# Mutating a minibinder against an HPt domain-containing protein

The target, an HPt domain-containing protein from Bdellovibrionota: MSEFDLKIKEFIEELGGFAETAERTLAEIEKDLLGNKEKFSVFFERMVAIRGTAQQLNLPAVAQIAKLGEEISVKARTAETRPQIRKCVGSLWDALTTIKYLLEHYTEKTTEEQDILVHRLEATLKAMGGARPSVDASEIDQLLKQRR

The starting minibinder: SSERRRELLLIRIEMYRFFRAQIAKIQRSGRPPTPAQYALLREMLEQIEFGDADSILSWLRRRAPRVDDPEIRAFFERMIRKLEELQ

The binder meets the site mainly through two helices. Its first runs from the target's Trp93 and Tyr101, past Glu112 and Ile116, to Leu144. Its second faces the target's Ile116, His119, Arg120 and the stretch from Pro133 to Leu144. All structures and binding effects here are computational predictions, not experimental measurements.

Each trial is built on, and compared with, the best design so far.

## Trial 1: I48F

I48F is predicted to be harmless, with no real gain, so the starting design stays. The binder's Ile48 rests against the target's Ile116. Phenylalanine keeps that contact and also reaches Arg120, but the extra reach brings no clear benefit here.

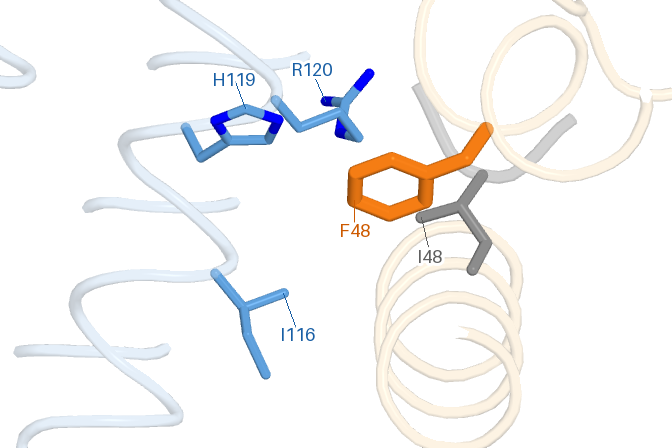
I48F beside target Ile116, His119 and Arg120, with the old side chain gray, the new one orange and target residues blue. Throughout, dashed lines are the polar contacts of just the one model drawn; the discussion ignores those that don't recur across predictions.

## Trial 2: E49L

E49L is predicted to be helpful and is carried forward. The binder's Glu49 hydrogen-bonds to the target's His119 but lies near the similarly charged Glu139. Leucine gives up that bond, lies against Ile116, His119 and Arg120, and keeps the backbone hydrogen bond to Arg120. Relieving repulsion and adding nonpolar contact probably outweigh the loss.

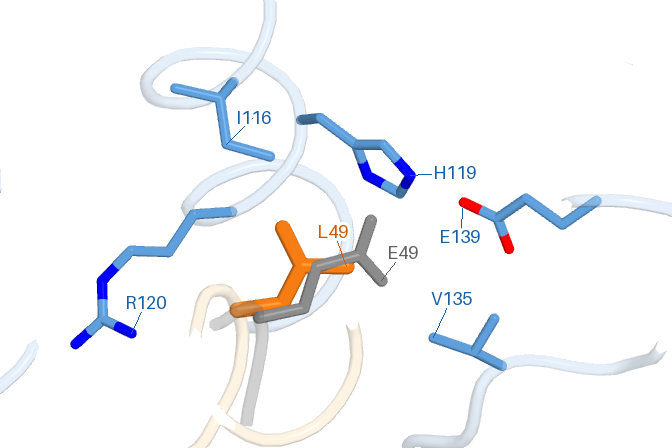
E49L with target Ile116, His119, Arg120 and Glu139.

## Trial 3: R6K and I13R

Together, R6K and I13R are predicted to be very damaging, and both are dropped. Binder Lys6 preserves arginine's salt bridge to target Glu104. Binder Arg13 trades isoleucine's packing against target Tyr101 for a hydrogen bond, and forms a salt bridge with Glu113 while binder Arg17 loses its own. Putting charge into a nonpolar contact is the likelier problem, though the pair does not isolate it.

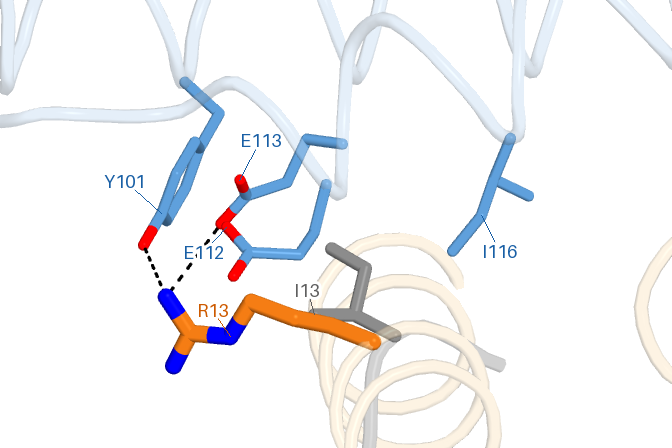
I13R with target Tyr101, Glu112, Glu113 and Ile116.

## Trial 4: R6Y

R6Y is predicted to be tolerated, but is no better and is not kept. The binder's salt bridge to target Glu104 becomes a hydrogen bond, and the new ring lies against Thr97, Lys100 and Tyr101. Packing seems to compensate for the lost charge pair.

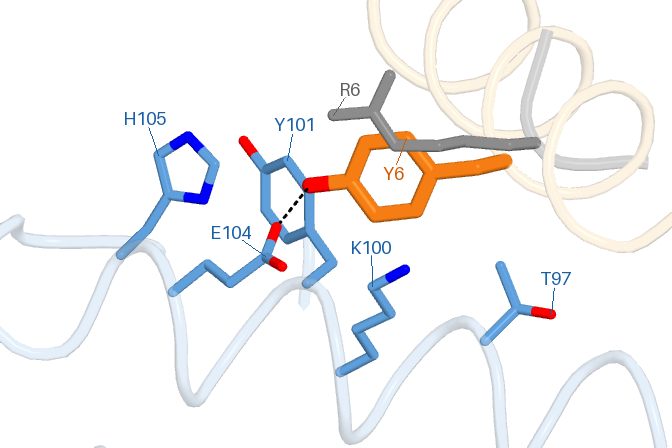
R6Y with target Thr97, Lys100, Tyr101 and Glu104.

## Trial 5: R42L and L45Y

Combining R42L with L45Y is predicted to be advantageous, and both join the best design so far. Binder Leu42 still touches target Val135, but loses arginine's hydrogen bond to that residue's backbone and its contact with Ile140. At binder position 45, leucine touches Val135 and Glu139, whereas tyrosine also reaches Ile116 and Ile140 and hydrogen-bonds to Glu139. A ring tipped with a hydroxyl plausibly suits this mixed surface, although the gain belongs to the pair.

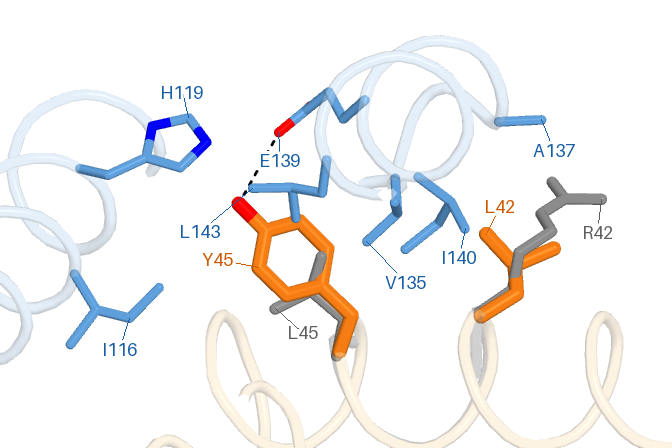
L45Y and R42L with target Ile116, Val135, Glu139 and Ile140.

## Trial 6: I48F

On this updated background, I48F is predicted to be helpful and is adopted. Binder Phe48 again adds target Arg120 to the existing Ile116 contact, now with a backbone hydrogen bond to Arg120 too. Binder Tyr16 gains a hydrogen bond to target Glu112, while a few packing contacts elsewhere lapse. Since the same mutation made no difference in trial 1, its value may depend on the changes at binder positions 42, 45 and 49.

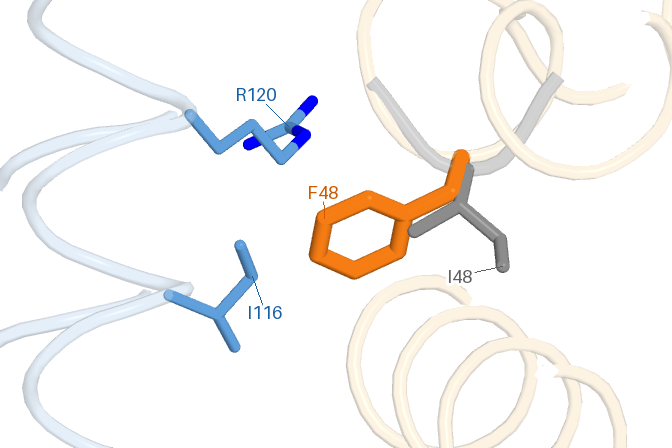
I48F with target Ile116 and Arg120.

## Trial 7: Y16W

Y16W is predicted to be highly harmful, so tyrosine stays. Tryptophan still touches the target's Ile116 but lacks the hydroxyl through which binder Tyr16 bonds to Glu112. Binder Arg20 also loses its salt bridge to Glu112, and binder Tyr45 its contact with Ile116. The bulkier ring may unsettle its neighbors.

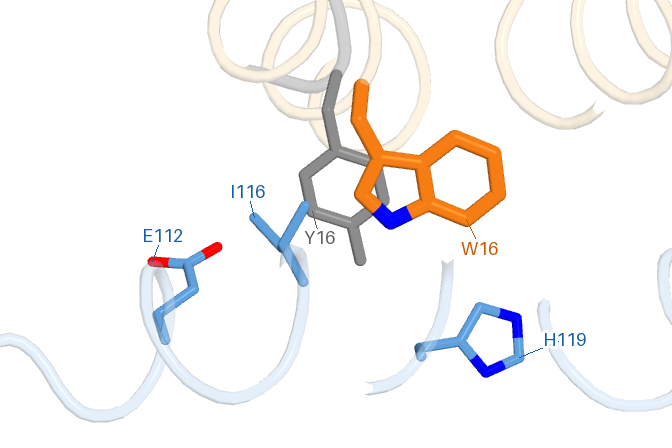
Y16W with target Glu112, Ile116 and His119.

## Trial 8: Y45K

The prediction for Y45K is severely damaging, and it is discarded. In the best design so far, binder Tyr45 hydrogen-bonds to the target's His119 as well as Glu139. Lysine offers a salt bridge to Glu139 and a hydrogen bond to the Asp136 backbone, but leaves Ile116, His119 and Ile140. A flexible, charged chain apparently cannot replace the ring's broad coverage.

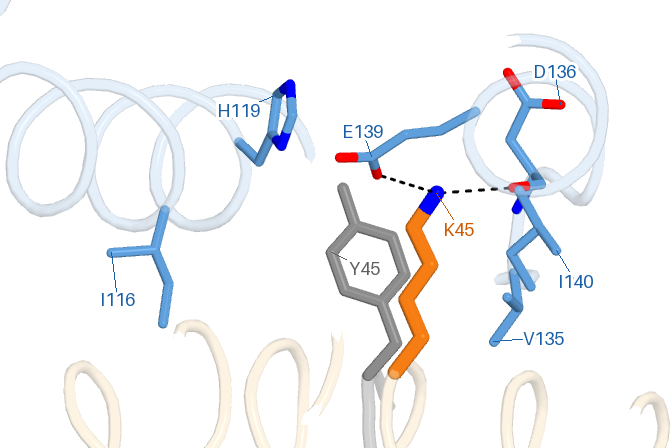
Y45K with target Ile116, His119, Asp136, Glu139 and Ile140.

## Trial 9: E46Q

Swapping in glutamine with E46Q is predicted to be very harmful, and the change is dropped. Binder Glu46 simply rests on target Val135; glutamine adds contact with Ser134 and a hydrogen bond to the Val135 backbone. These local gains do not explain the result. Farther away, binder Tyr16 and Arg20 both lose their bonds to target Glu112, which may contribute.

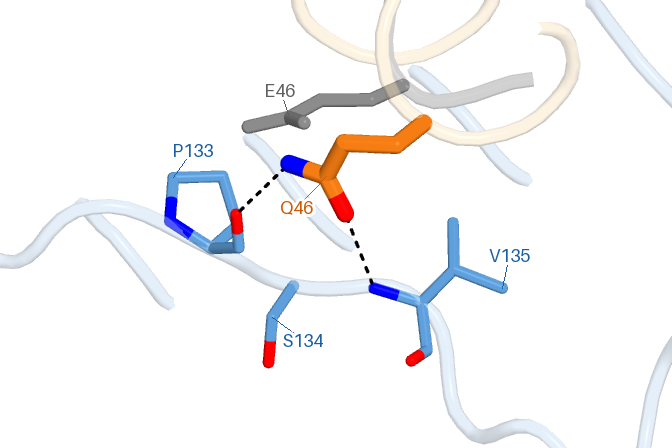
E46Q with target Pro133, Ser134 and Val135.

## Trial 10: L42Y and E46L

The pair L42Y and E46L is predicted to be harmless but no improvement, and neither is kept. Binder Leu42, by now against the target's Ala137 and Ile140, gives way to a tyrosine that touches Val135 and hydrogen-bonds to its backbone. Binder Leu46 contacts Ser134 as well as Val135. These additions may offset losses that include binder Phe48's backbone bond to target Arg120.

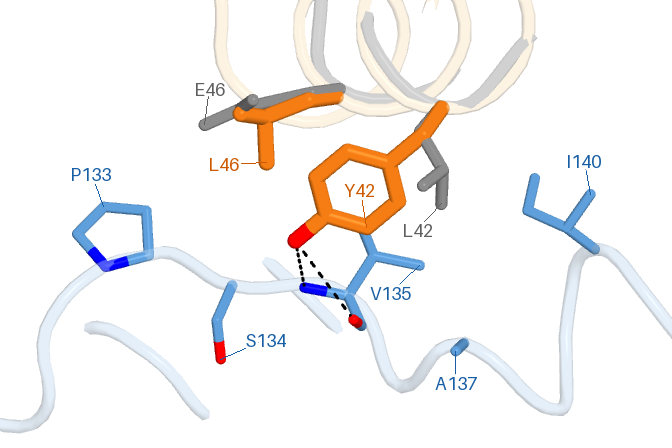
L42Y and E46L with target Ser134, Val135, Ala137 and Ile140.

## Trial 11: L42F and E46S

L42F with E46S is predicted to be strongly damaging, so both are set aside. Binder Phe42 touches the target's Val135 and Ala137 but leaves Ile140, as does binder Leu41. The small Ser46 keeps the binder's contact with Val135. Thinner coverage of Ile140 could matter, but trial 10 tolerates similar losses, so the cause remains unclear.

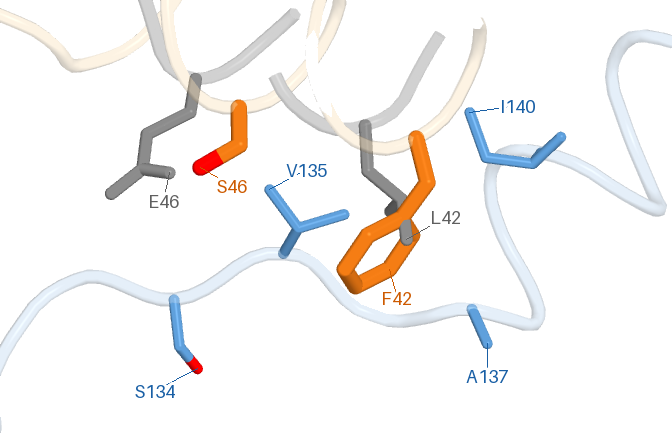
L42F and E46S with target Val135, Ala137 and Ile140.

## Trial 12: S2E and R6Y

S2E and R6Y are together predicted to be tolerated, leaving the best design so far unchanged. Binder Glu2 turns serine's hydrogen bond with target Lys100 into a salt bridge. Binder Tyr6 again exchanges the Glu104 salt bridge for a hydrogen bond and packing around the target's Tyr101. This end of the interface seems to accept several chemistries.

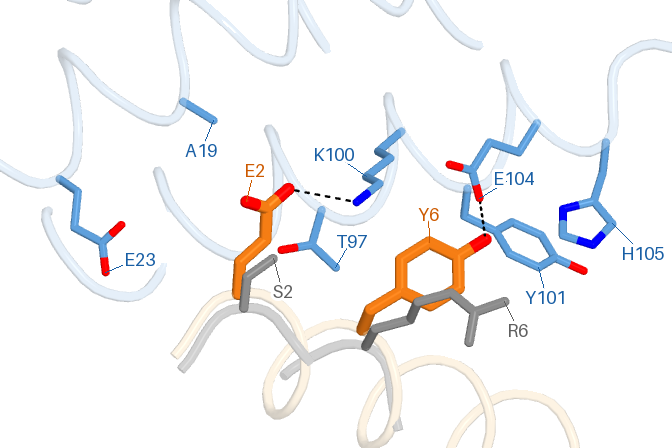
R6Y and S2E with target Thr97, Lys100, Tyr101 and Glu104.

## Trial 13: R28E

R28E is predicted to be harmless, with no advantage, and is not retained. Neither side chain at binder position 28 makes lasting contact with the target, which probably explains why reversing the charge matters so little.

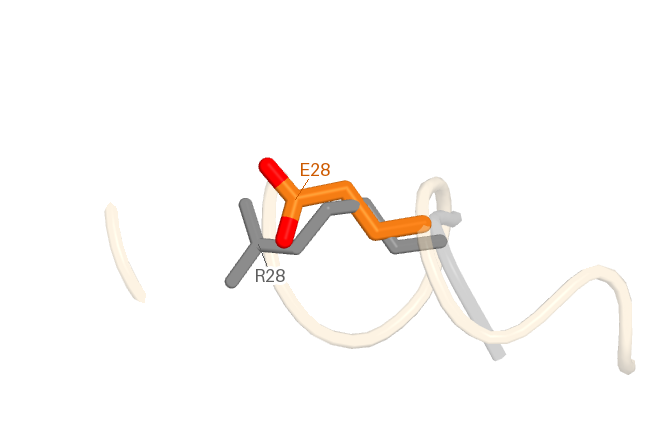
R28E, with no target residue close enough to draw.

## Trial 14: Y45R

Y45R is predicted to be very harmful and is rejected. Unlike binder Tyr45, arginine forms a salt bridge with target Glu139. It still touches Ile140, but loses Ile116, Val135 and the His119 hydrogen bond. As with lysine, pairing charges seems a poor exchange for the ring's contacts.

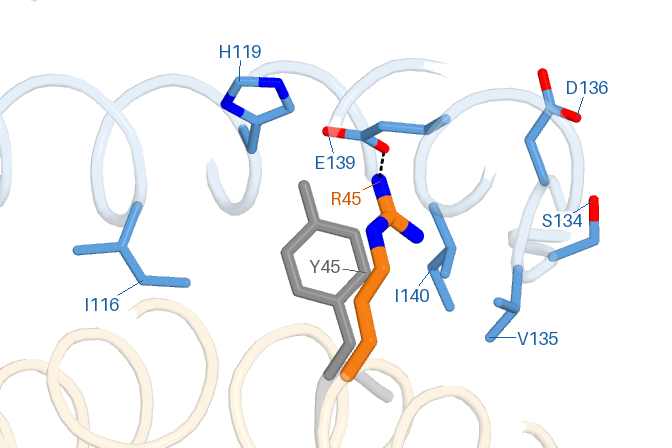
Y45R with target Ile116, His119, Val135, Glu139 and Ile140.

## Trial 15: E46D

Shortening the side chain with E46D is predicted to be harmful, so glutamate remains. Binder Asp46 keeps the contact with target Val135 and gains a salt bridge and a backbone hydrogen bond to Arg132. However, binder Tyr45 loses its hydrogen bond to target His119, so the new pairing may come at a neighbor's expense.

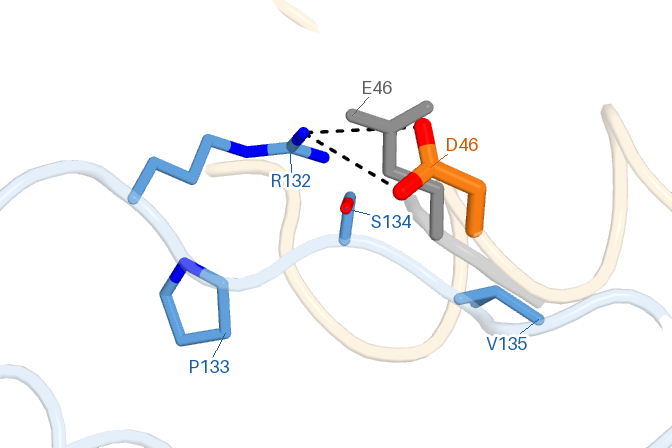
E46D with target Arg132, Ser134 and Val135.

## Trial 16: Y45L

Restoring the original leucine with Y45L is predicted to be severely damaging, and tyrosine is retained. Binder Leu45 touches the target's Val135 and Ile140 but misses Ile116 and cannot hydrogen-bond to His119 or Glu139. This reversal isolates Tyr45's value in the current design and suggests that nonpolar character alone is insufficient.

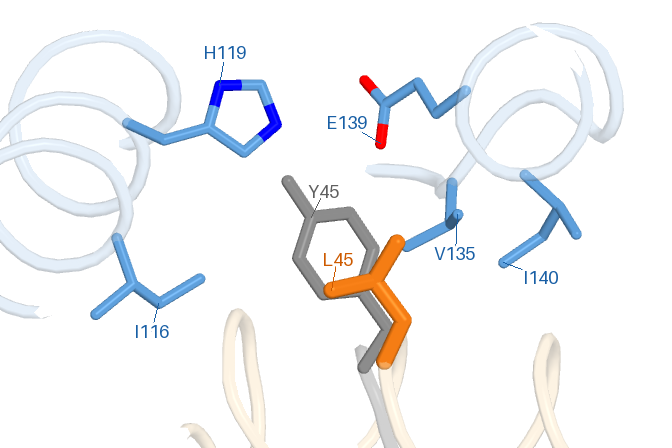
Y45L with target Ile116, His119, Val135, Glu139 and Ile140.

## Trial 17: R20K

R20K is predicted to be tolerated without being an advance, so arginine stays. Binder Lys20 preserves the salt bridge to target Glu112 and no longer sits close to the positive Arg148. Either basic side chain appears to serve.

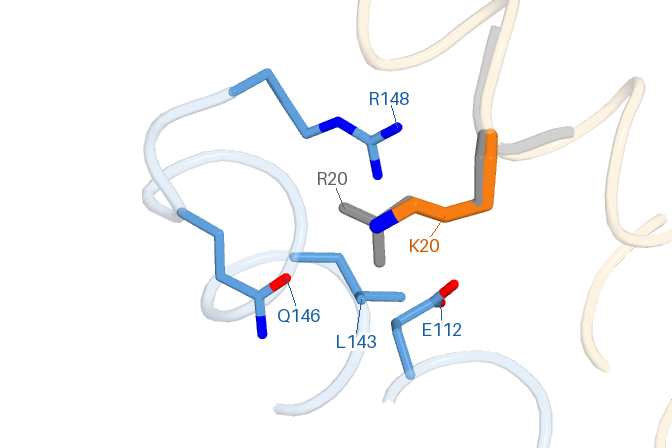
R20K with target Glu112 and Arg148.

## Trial 18: I23Y

I23Y is predicted to be highly damaging and is not adopted. Binder Ile23 nestles against the target's Leu143 and Leu144, whereas tyrosine keeps only Leu144. The binder's Phe19 and Ile26 also lose contact with Leu143 and Leu144, respectively. The larger ring probably disrupts this nonpolar cluster.

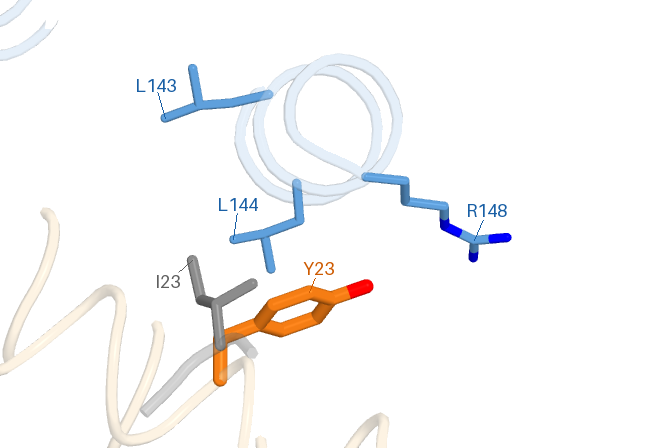
I23Y with target Leu143, Leu144 and Arg148.

## The final design

The best design overall comes from trial 6: SSERRRELLLIRIEMYRFFRAQIAKIQRSGRPPTPAQYALLLEMYEQFLFGDADSILSWLRRRAPRVDDPEIRAFFERMIRKLEELQ

It carries R42L, L45Y, I48F and E49L, all on the second helix. It is predicted to bind far better than the starting design, and its interface is modelled with confidence.

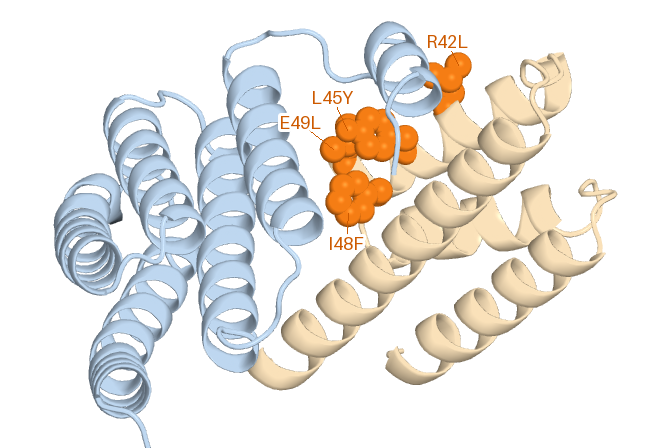
The whole final complex, with the target pale blue, the binder pale orange and the side chains that differ from the start as orange spheres.

## What this target wants from a binder

The predictions favor broad packing around the target's Ile116, Arg120, Val135 and Ile140, supported by well-placed hydrogen bonds. Binder position 45 does best with tyrosine, which spans nonpolar residues while bonding to His119 and Glu139; lysine, arginine and leucine all fall far short. Beside it, the predictions favor leucine over glutamate at 49 and, with the other retained mutations present, phenylalanine at 48. Leucine at 42 accompanies these gains but is never tested alone.

On the binder's first helix, they favor tyrosine over tryptophan at 16, facing target Glu112, and compact isoleucine over tyrosine at 23, against target Leu143 and Leu144. Keeping position 13 nonpolar against target Tyr101 looks prudent, on less direct evidence. Binder positions 2, 6 and 28 appear permissive, and 20 accepts arginine or lysine. At 46, glutamate is favored over glutamine or aspartate, although leucine is tolerated alongside Tyr42.

The predictions argue against trading established packing for a new salt bridge, adding bulk to already snug contacts, and placing an acidic side chain at binder position 49, near the target's Glu139.